# Mutational analysis of an antibody Fv against TusA

The target is the sulfurtransferase TusA.

Target sequence: MATVTPDKTLDTSGLNCPLPVLKTKKALEELQPGQILEVISTDPGSKADIPAFCQRTGHELVEMVEEGGKYIYYIRKKG

Starting Fv, with its heavy chain (HC) and light chain (LC) each numbered sequentially: VH: QVQLVQSGAEVKKPGASVKVSCKAFGYTSTDYLIHWVRQAPGQGLEWVGWIVMSDDLDNYAQKFQGRVTMTRDTSISTAYMELSRLRSDDTAVYYCARFLFNRKPLDIWGQGTMVTVSS VL: DIQMTQSPSSVSASVGDRVTIACRASESIRSYLNWYQQRPGKAPQLLIYAASSLQSGVPSRFSGSGSGTDFTLTINSLQPEDFATYYCQQDYTHPLTFGGGTKLEIK

Predicted complex (target, then binder):
């Protein structure tokens, strides 16, 4: 259960590697520093890929929720 | 008739770097990843990482972080893998392999590039 | 990391035999399991993906089964060109990991 309110939601359900990360990267380019992107994925590989992407780019993975076959990531754009 | 053609064998000393190329023929779209997989002599297969051809997004196995860089040049449909600070245990055949987005894994492989690291 | 264990490490068989190769994952990978054939001196070739789906151009004597942690590659009516090393590989999560291989030799 998430404790943050996102500024934008990106639903990547049904897509597999690398598309969840690629679309996350593109969506973050449209946000301002400090804004939060909610990313929804059904790809189990995203559990490794999204955190690694955030670490590599400096974006903050604020929260991750796993629920009902979905993996939901809350990412704060670095500022 | 898609093919991946890799650059030729390399012999390097410890501490040097090597850059292997992988050129795609018969397919000009960029909706794919190039994976790099290596195989030490007489050993099994080990995943090194991948790069997206349409973007500079990459993903490396943790053991190679800081030593590997993957790049691409889409104008010539070519991916590159550069491995630095070579050690004798980096001696292996390095393969590139294609993964089409949302399709079958590693369906087309390059012929392999032997990299030998010896003093 | 998900470890992939293949057995046996080698098998001797005759043309016409039925051969079964096992692959076990250290945790559930659902059906994210692929099989490759590698002939000596050649690159691996995809045989089976998603545990049981046959790659285009692969003879129907090859089949894959299993889900979760236990998987099997079966070759019915072995042919001379089937003598090679076989690898399983999971693509459930990164890093991608391969089994240690099973070498199939002519008896």
């Amino acid at each position: 259960m998430a404790t943050v309110t996102p500024d934008k939601t990106l639903d990547t359900s049904g897509l597999n590697c690398p598309l969840p990360v690629l679309k996350t990267k593109k969506a973050l380019e449209e946000l301002q520093p400090g804004q939060i992107l909610e990313v929804i994925s059904t790809d189990p590989g995203s559990k490794a890929d999204i955190p690694a992407f955030c670490q590599r780019t400096g974006h903050e993975l604020v929260e991750m929720v796993e629920e009902g076959g979905k993996y939901i990531y809350y990412i704060r754009k670095k500022g | 008739q898609v093919q991946l053609v890799q650059s030729g064998a390399e012999v390097k000393k410890p501490g040097a770097s090597v850059k292997v190329s992988c050129k795609a023929f018969g397919y000009t779209s960029t909706d794919y990843l190039i994976h790099w997989v290596r195989q030490a002599p007489g050993q099994g297969l080990e995943w090194v990482g991948w790069i997206v051809m349409s973007d500079d997004l990459d993903n490396y196995a943790q053991k190679f972080q800081g030593r590997v860089t993957m790049t691409r040049d889409t104008s010539i449909s070519t991916a590159y893998m550069e491995l630095s600070r070579l050690r004798s245990d980096d001696t292996a055949v390095y393969y590139c392999a294609r993964f089409l987005f949302n399709r079958k894994p590693l369906d087309i492989w390059g012929q392999g590039t032997m990299v030998t690291v010896s003093s | 990391d998900i470890q992939m264990t293949q057995s046996p490490s080698s098998v001797s068989a005759s043309v016409g035999d039925r051969v079964t190769i096992a692959c076990r994952a250290s945790e559930s990978i659902r059906s994210y399991l692929n099989w490759y054939q590698q002939r000596p001196g050649k690159a691996p070739q995809l045989l089976i993906y998603a545990a049981s789906s046959l790659q285009s151009g692969v003879p129907s004597r090859f089949s894959g089964s299993g889900s979760g942690t236990d998987f099997t590659l079966t070759i019915n009516s072995l042919q001379p060109e089937d003598f090679a090393t076989y690898y399983c590989q999971q693509d459930y999560t990164h890093p991608l990991t391969f089994g240690g291989g099973t070498k199939l030799e002519i008896k």

All structures and changes in binding described here are computed predictions, unconfirmed by measurement.

1. The mutant with HC D31N + LC Y32D + LC H94Y is predicted to bind more weakly than the parent sequence, here the starting Fv. LC Y32D gives up packing against target P44, and LC H94Y trades a hydrogen bond to target D49 for contact with target G45 and A48. HC W50 also loses target P18, and LC Y92 its backbone hydrogen bond to target G45. HC position 31 makes no steady contact in either form, so the LC mutations are the likelier cause.

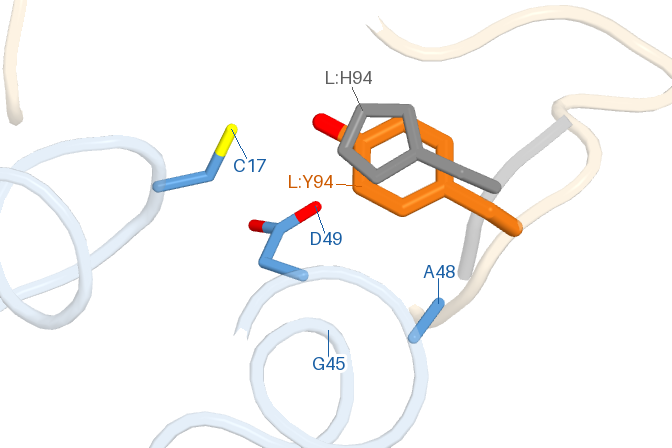
LC H94Y, with the old side chain in gray, the new one in orange, and target C17, G45, A48 and D49 in blue. Dashes in these pictures mark polar contacts in a single prediction; only those that persist from model to model count as bonds in the text.

2. When LC H94Y alone is introduced into the parent sequence, predicted binding declines sharply. The histidine rests against target C17 and hydrogen-bonds to target D49. The mutant cannot be placed reliably on the target, so what the tyrosine does here is unknown. Histidine stays.

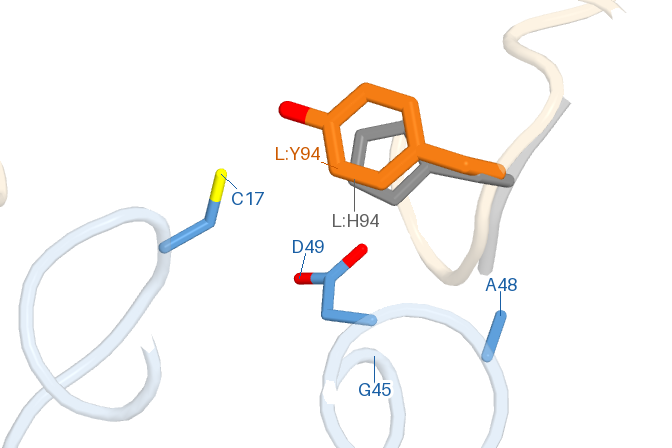
LC H94Y beside target C17, G45, A48 and D49.

3. With HC F99Q, the Fv is predicted to bind the target more tightly. The phenylalanine in CDR-H3 only grazes target C17, whereas glutamine hydrogen-bonds to that residue's backbone. HC K104 also gains packing against target N16 and a salt bridge to target D43. An amide probably suits the polar backbone of this loop better than a nonpolar ring does. HC F99Q joins the parent sequence.

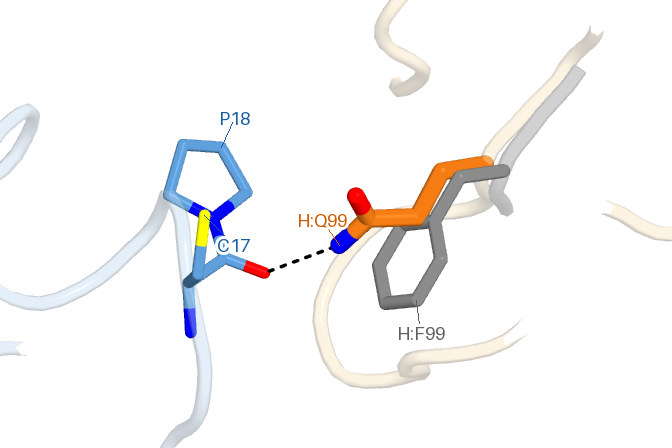
HC F99Q beside target C17 and P18.

4. As a variant of the parent sequence, HC L33A + LC R30S + LC H94Y is a much weaker binder in the prediction. In the parent, HC L33 lies against target P18, LC H94 engages target C17 and D49, and LC R30 only brushes target T42 and P44. The mutant yields no dependable complex, and the loss cannot be assigned to one mutation.

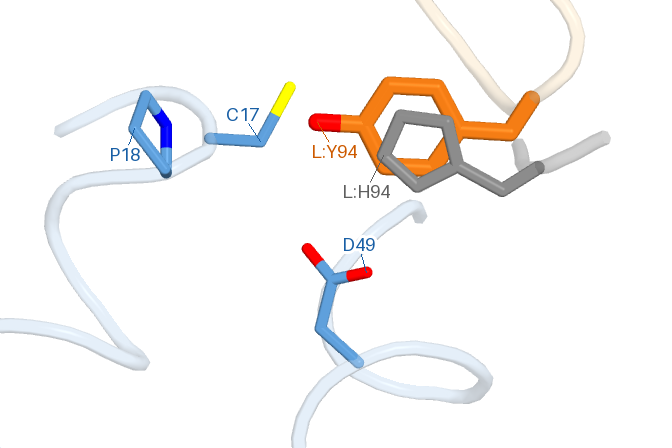
LC H94Y with target C17, P18 and D49.

5. It seems that HC L57D + HC R103D + LC Y92F, placed in the parent sequence, is highly unfavorable to predicted binding. HC L57 normally covers target V21 and L22, a nonpolar helical patch where a carboxylate would plausibly be costly. HC R103 has only marginal contact with target C17, while LC Y92 packs against target P44 and bonds to target G45 through the backbone. The mutant's binding mode is uncertain, and the three effects cannot be separated.

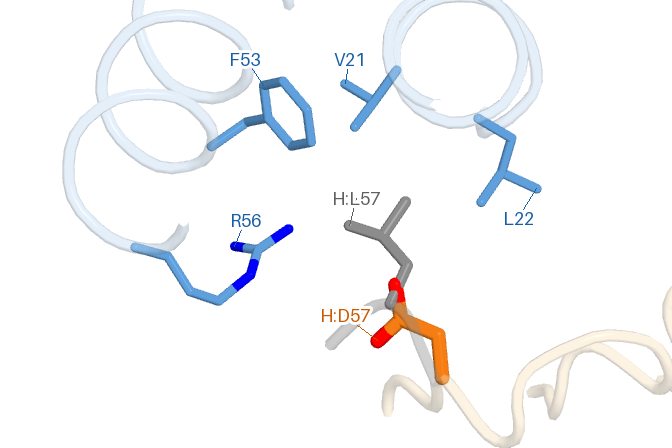
HC L57D with target V21, L22, F53 and R56.

6. For HC L57G, the prediction is a large loss of affinity. Again no reliable complex emerges, but this time a single mutation is responsible. Glycine leaves no side chain to cover target V21 and L22 and may also loosen CDR-H2, which suggests that the leucine is an important hydrophobic anchor. It is retained.

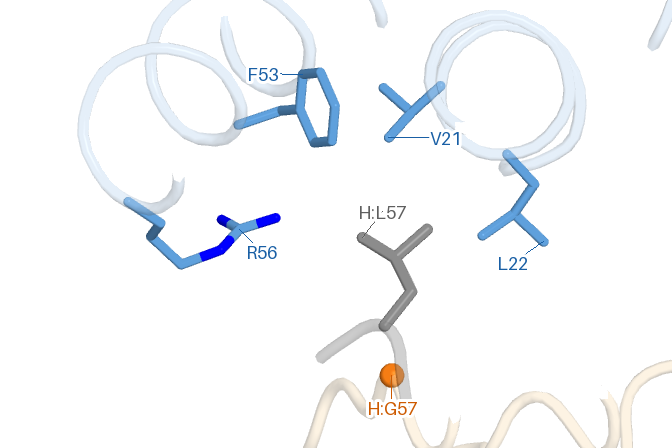
HC L57G with target V21, L22, F53 and R56.

7. The mutant with HC N102M is predicted to bind comparably to the parent sequence. Asparagine packs against target L15 and L19 and hydrogen-bonds to the backbone of target N16, while methionine merely skims the two leucines. These contacts apparently contribute little on balance. The mutation is not carried forward.

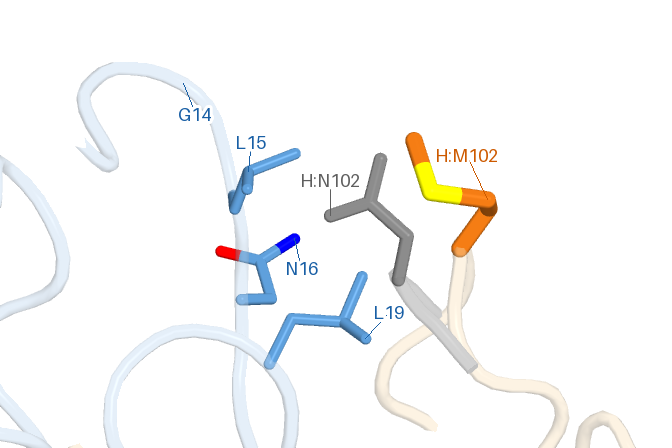
HC N102M near target G14, L15, N16 and L19.

8. When HC L33H is introduced, modelled binding declines steeply. Leucine packs against target P18, and histidine keeps that contact while adding target C17, so the contacts alone do not explain the result. Burying a polar ring without a hydrogen-bonding partner is one possible cost. The parent sequence is unchanged.

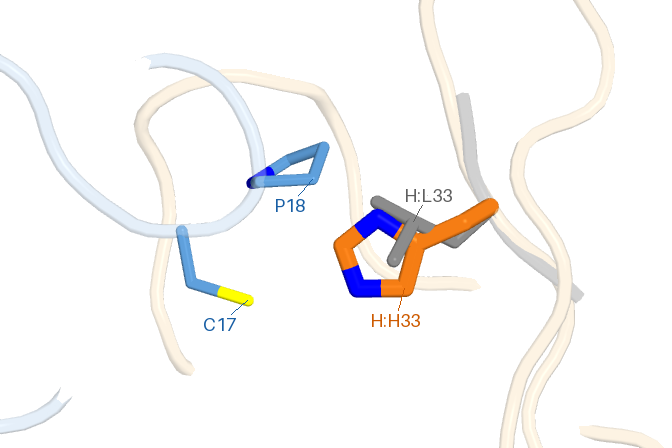
HC L33H beside target C17 and P18.

9. With HC N59F, the Fv is expected to hold the target more tightly. In the current parent, asparagine scarcely reaches target D49, whereas phenylalanine lies across target A48, D49 and A52. The small alanine side chains probably leave a shallow helical face that a broad ring covers well. The gain comes despite loss of the salt bridge between HC D55 and target K26. HC N59F joins the parent sequence.

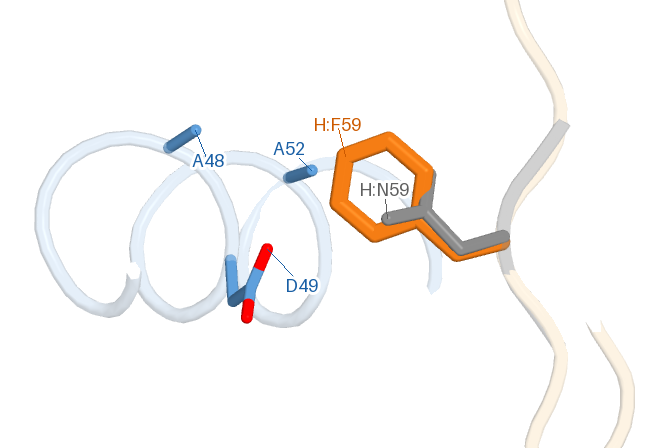
HC N59F with target A48, D49 and A52.

10. As a variant of this parent, HC V52W is computed to be a far weaker binder. Valine sits against target P18, but tryptophan meets target L22, K25 and K26, and the Fv shifts. New contacts form, including a salt bridge from HC D31 to target K26, while HC L57 loses target V21 and HC D55 loses target L22. The indole is probably too bulky for the valine's site, and it is not adopted.

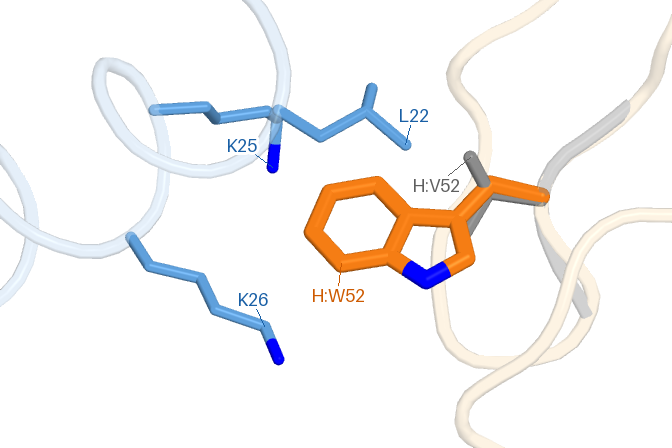
HC V52W with target L22, K25 and K26, the old binder superimposed on the new pose.

11. HC Q99Y, placed in the parent sequence, appears unfavorable to predicted binding. Tyrosine only brushes target N16 and C17, and the hydrogen bond to the backbone of target C17 disappears, along with the contacts of HC K104 with target N16 and D43. This mirrors mutant 3 and suggests that an aromatic ring, even with a hydroxyl, cannot stand in for the amide. Glutamine stays.

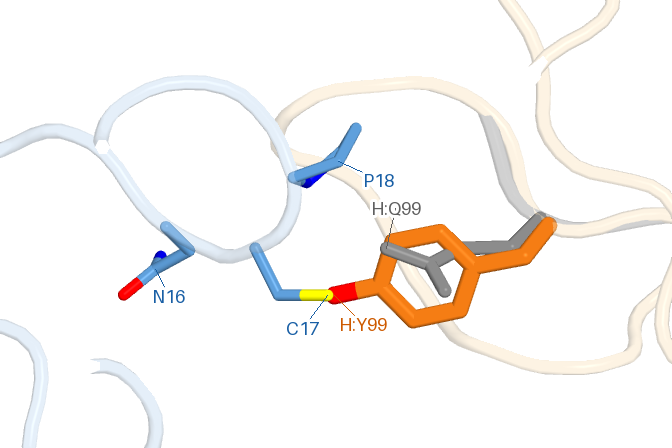
HC Q99Y near target N16, C17 and P18.

12. For HC D58A, the prediction is essentially unchanged affinity. The hydrogen bond to target R56 comes from the binder's backbone, so alanine makes it too, which probably explains the tolerance. HC F59 loses its packing against target A48 at no evident cost. The parent sequence keeps aspartate.

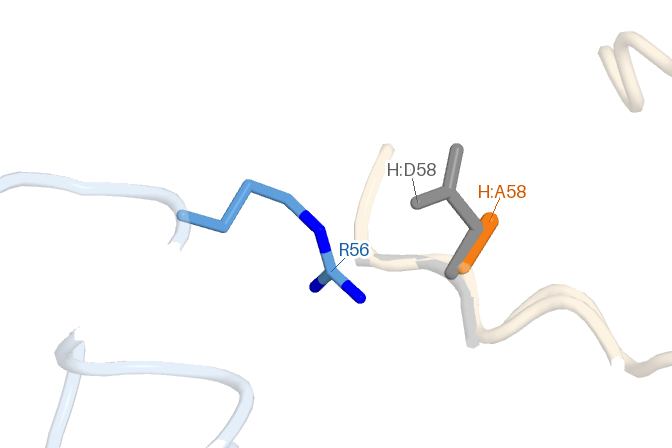
HC D58A beside target R56.

13. The mutant with LC H94Y, made in the current parent sequence, is predicted to bind about as well as that parent. Tyrosine keeps target C17 and exchanges the hydrogen bond to target D49 for packing against target G45 and A48, while HC D55 regains its salt bridge to target K26. The contrast with mutant 2 suggests that HC F99Q, HC N59F or both make tyrosine tolerable. The parent is unchanged.

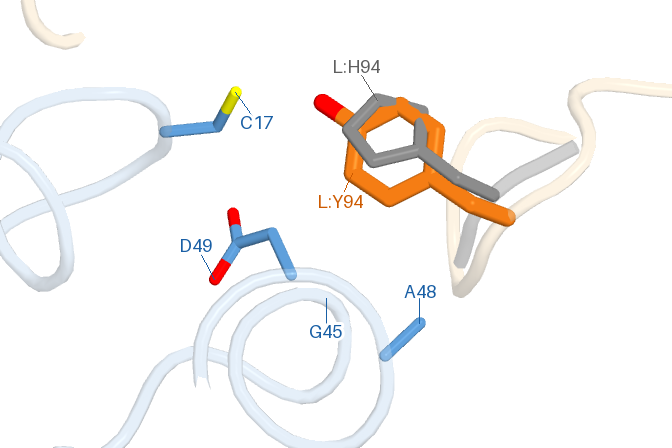
LC H94Y with target C17, G45, A48 and D49.

14. When HC L57F + HC Q99Y + LC R30Y is introduced, predicted binding falls greatly. HC F57 keeps target V21 and L22 and adds target F53 and R56. HC Y99 again forfeits the bond to target C17 and the HC K104 contacts, and LC R30Y gives up a glancing contact with target Y71. The drop exceeds that of HC Q99Y alone, so one or both of its companions probably add to the cost, despite the extra packing.

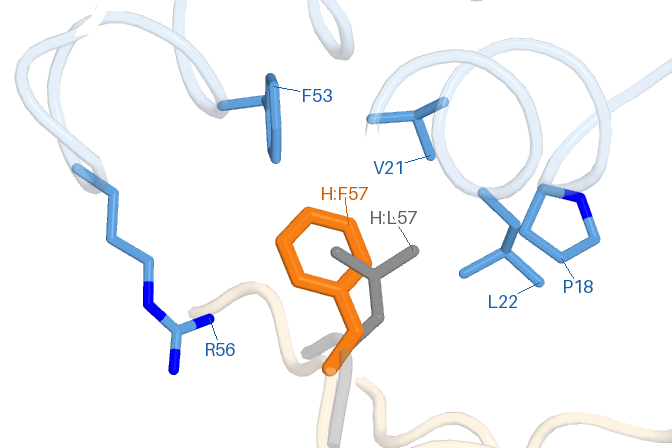
HC L57F with target P18, V21, L22, F53 and R56.

15. With HC F59N + HC Q99K + LC T93V, the Fv is predicted to bind much more loosely. HC N59 hydrogen-bonds to target D49 but lacks the ring's packing, and HC K99 only grazes target C17. HC N102 loses target L15 and L19, and HC K104 loses target N16. LC position 93 is peripheral in either form. Removing both earlier gains is the likely cause, though the effects are not isolated, and the parent sequence stands.

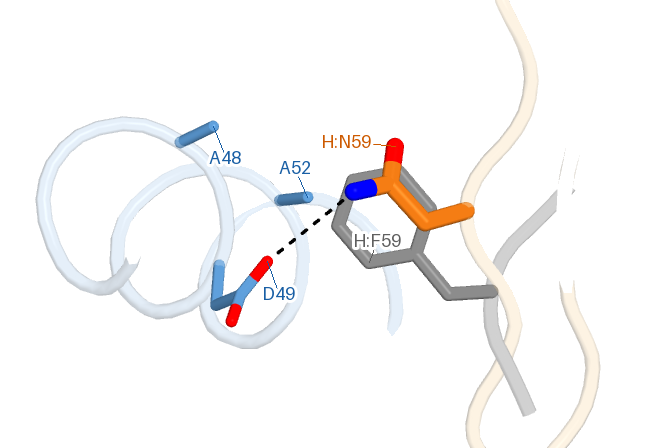
HC F59N with target A48, D49 and A52.

16. As a variant of the parent sequence, HC L33A + HC S54P + LC H94Y is predicted to be a stronger binder. HC A33 largely withdraws from target P18, while HC W50 leaves target C17 to pack against target P18, V21 and D49, perhaps using the freed space. LC Y94 lacks the histidine's hydrogen bond but covers target C17, G45, A48 and D49. HC P54, like serine, hardly contacts target L22, although it may stiffen CDR-H2. HC N102 loses its hold on target L15 and N16. No single mutation can be credited, and all three join the parent sequence.

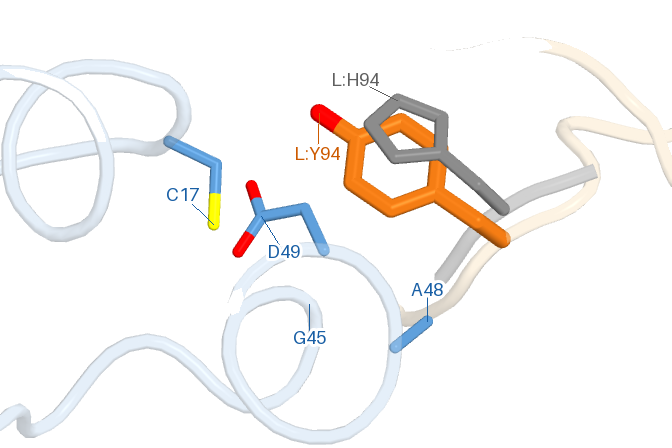
LC H94Y among target C17, G45, A48 and D49.

17. HC F59I, placed in this parent, appears strongly unfavorable to modelled binding. Isoleucine still meets target A48 and A52 but misses target D49. HC W50 returns to target C17, losing target V21 and D49, and the salt bridge from HC D55 to target K26 breaks. Hydrogen bonds gained between HC N102 and the backbone of target N16 and C17 evidently do not compensate. The site seems to need a broad ring as well as hydrophobicity, and phenylalanine stays.

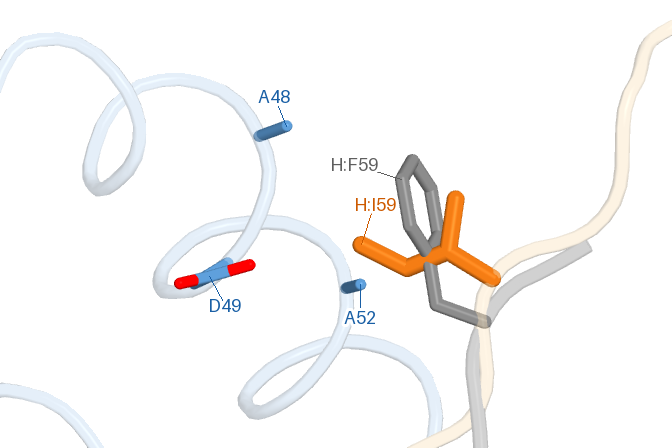
HC F59I with target A48, D49 and A52, the old binder superimposed on the new pose.

The best design overall is mutant 16, which carries HC L33A + HC S54P + HC N59F + HC F99Q + LC H94Y relative to the starting Fv. It is predicted to bind far better than that Fv, and its interface is modelled with confidence.

Final sequence: VH: QVQLVQSGAEVKKPGASVKVSCKAFGYTSTDYAIHWVRQAPGQGLEWVGWIVMPDDLDFYAQKFQGRVTMTRDTSISTAYMELSRLRSDDTAVYYCARQLFNRKPLDIWGQGTMVTVSS VL: DIQMTQSPSSVSASVGDRVTIACRASESIRSYLNWYQQRPGKAPQLLIYAASSLQSGVPSRFSGSGSGTDFTLTINSLQPEDFATYYCQQDYTYPLTFGGGTKLEIK

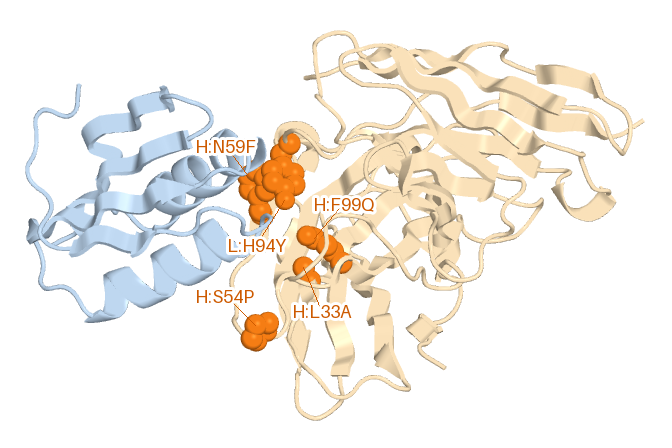
The whole final complex, with the target in pale blue, the binder in pale orange, and side chains that differ from the start as orange spheres.

The predictions favor a binder that covers target P18, L19, V21 and L22 with well-fitted nonpolar side chains, supplied here by HC W50, V52, L57 and F101. They also favor phenylalanine at HC position 59, over target A48, D49 and A52, and glutamine at HC position 99, bonded to the backbone of target C17. Around this core, HC D55 pairs with target K25 and K26, HC K104 pairs with target D43, and LC Y32 and Y92 pack against target P44. Tyrosine at LC position 94 and alanine at HC position 33 appear in both gains and losses, so they are best judged together with their neighbors. HC positions 58 and 102 tolerate the substitutions tried.

The predictions argue against tryptophan at HC position 52, histidine at HC position 33, removal of the HC L57 side chain, isoleucine or asparagine at HC position 59, and aromatic rings at HC position 99. On this surface, matching a side chain's shape and polarity to its site appears to matter more than reaching additional target residues.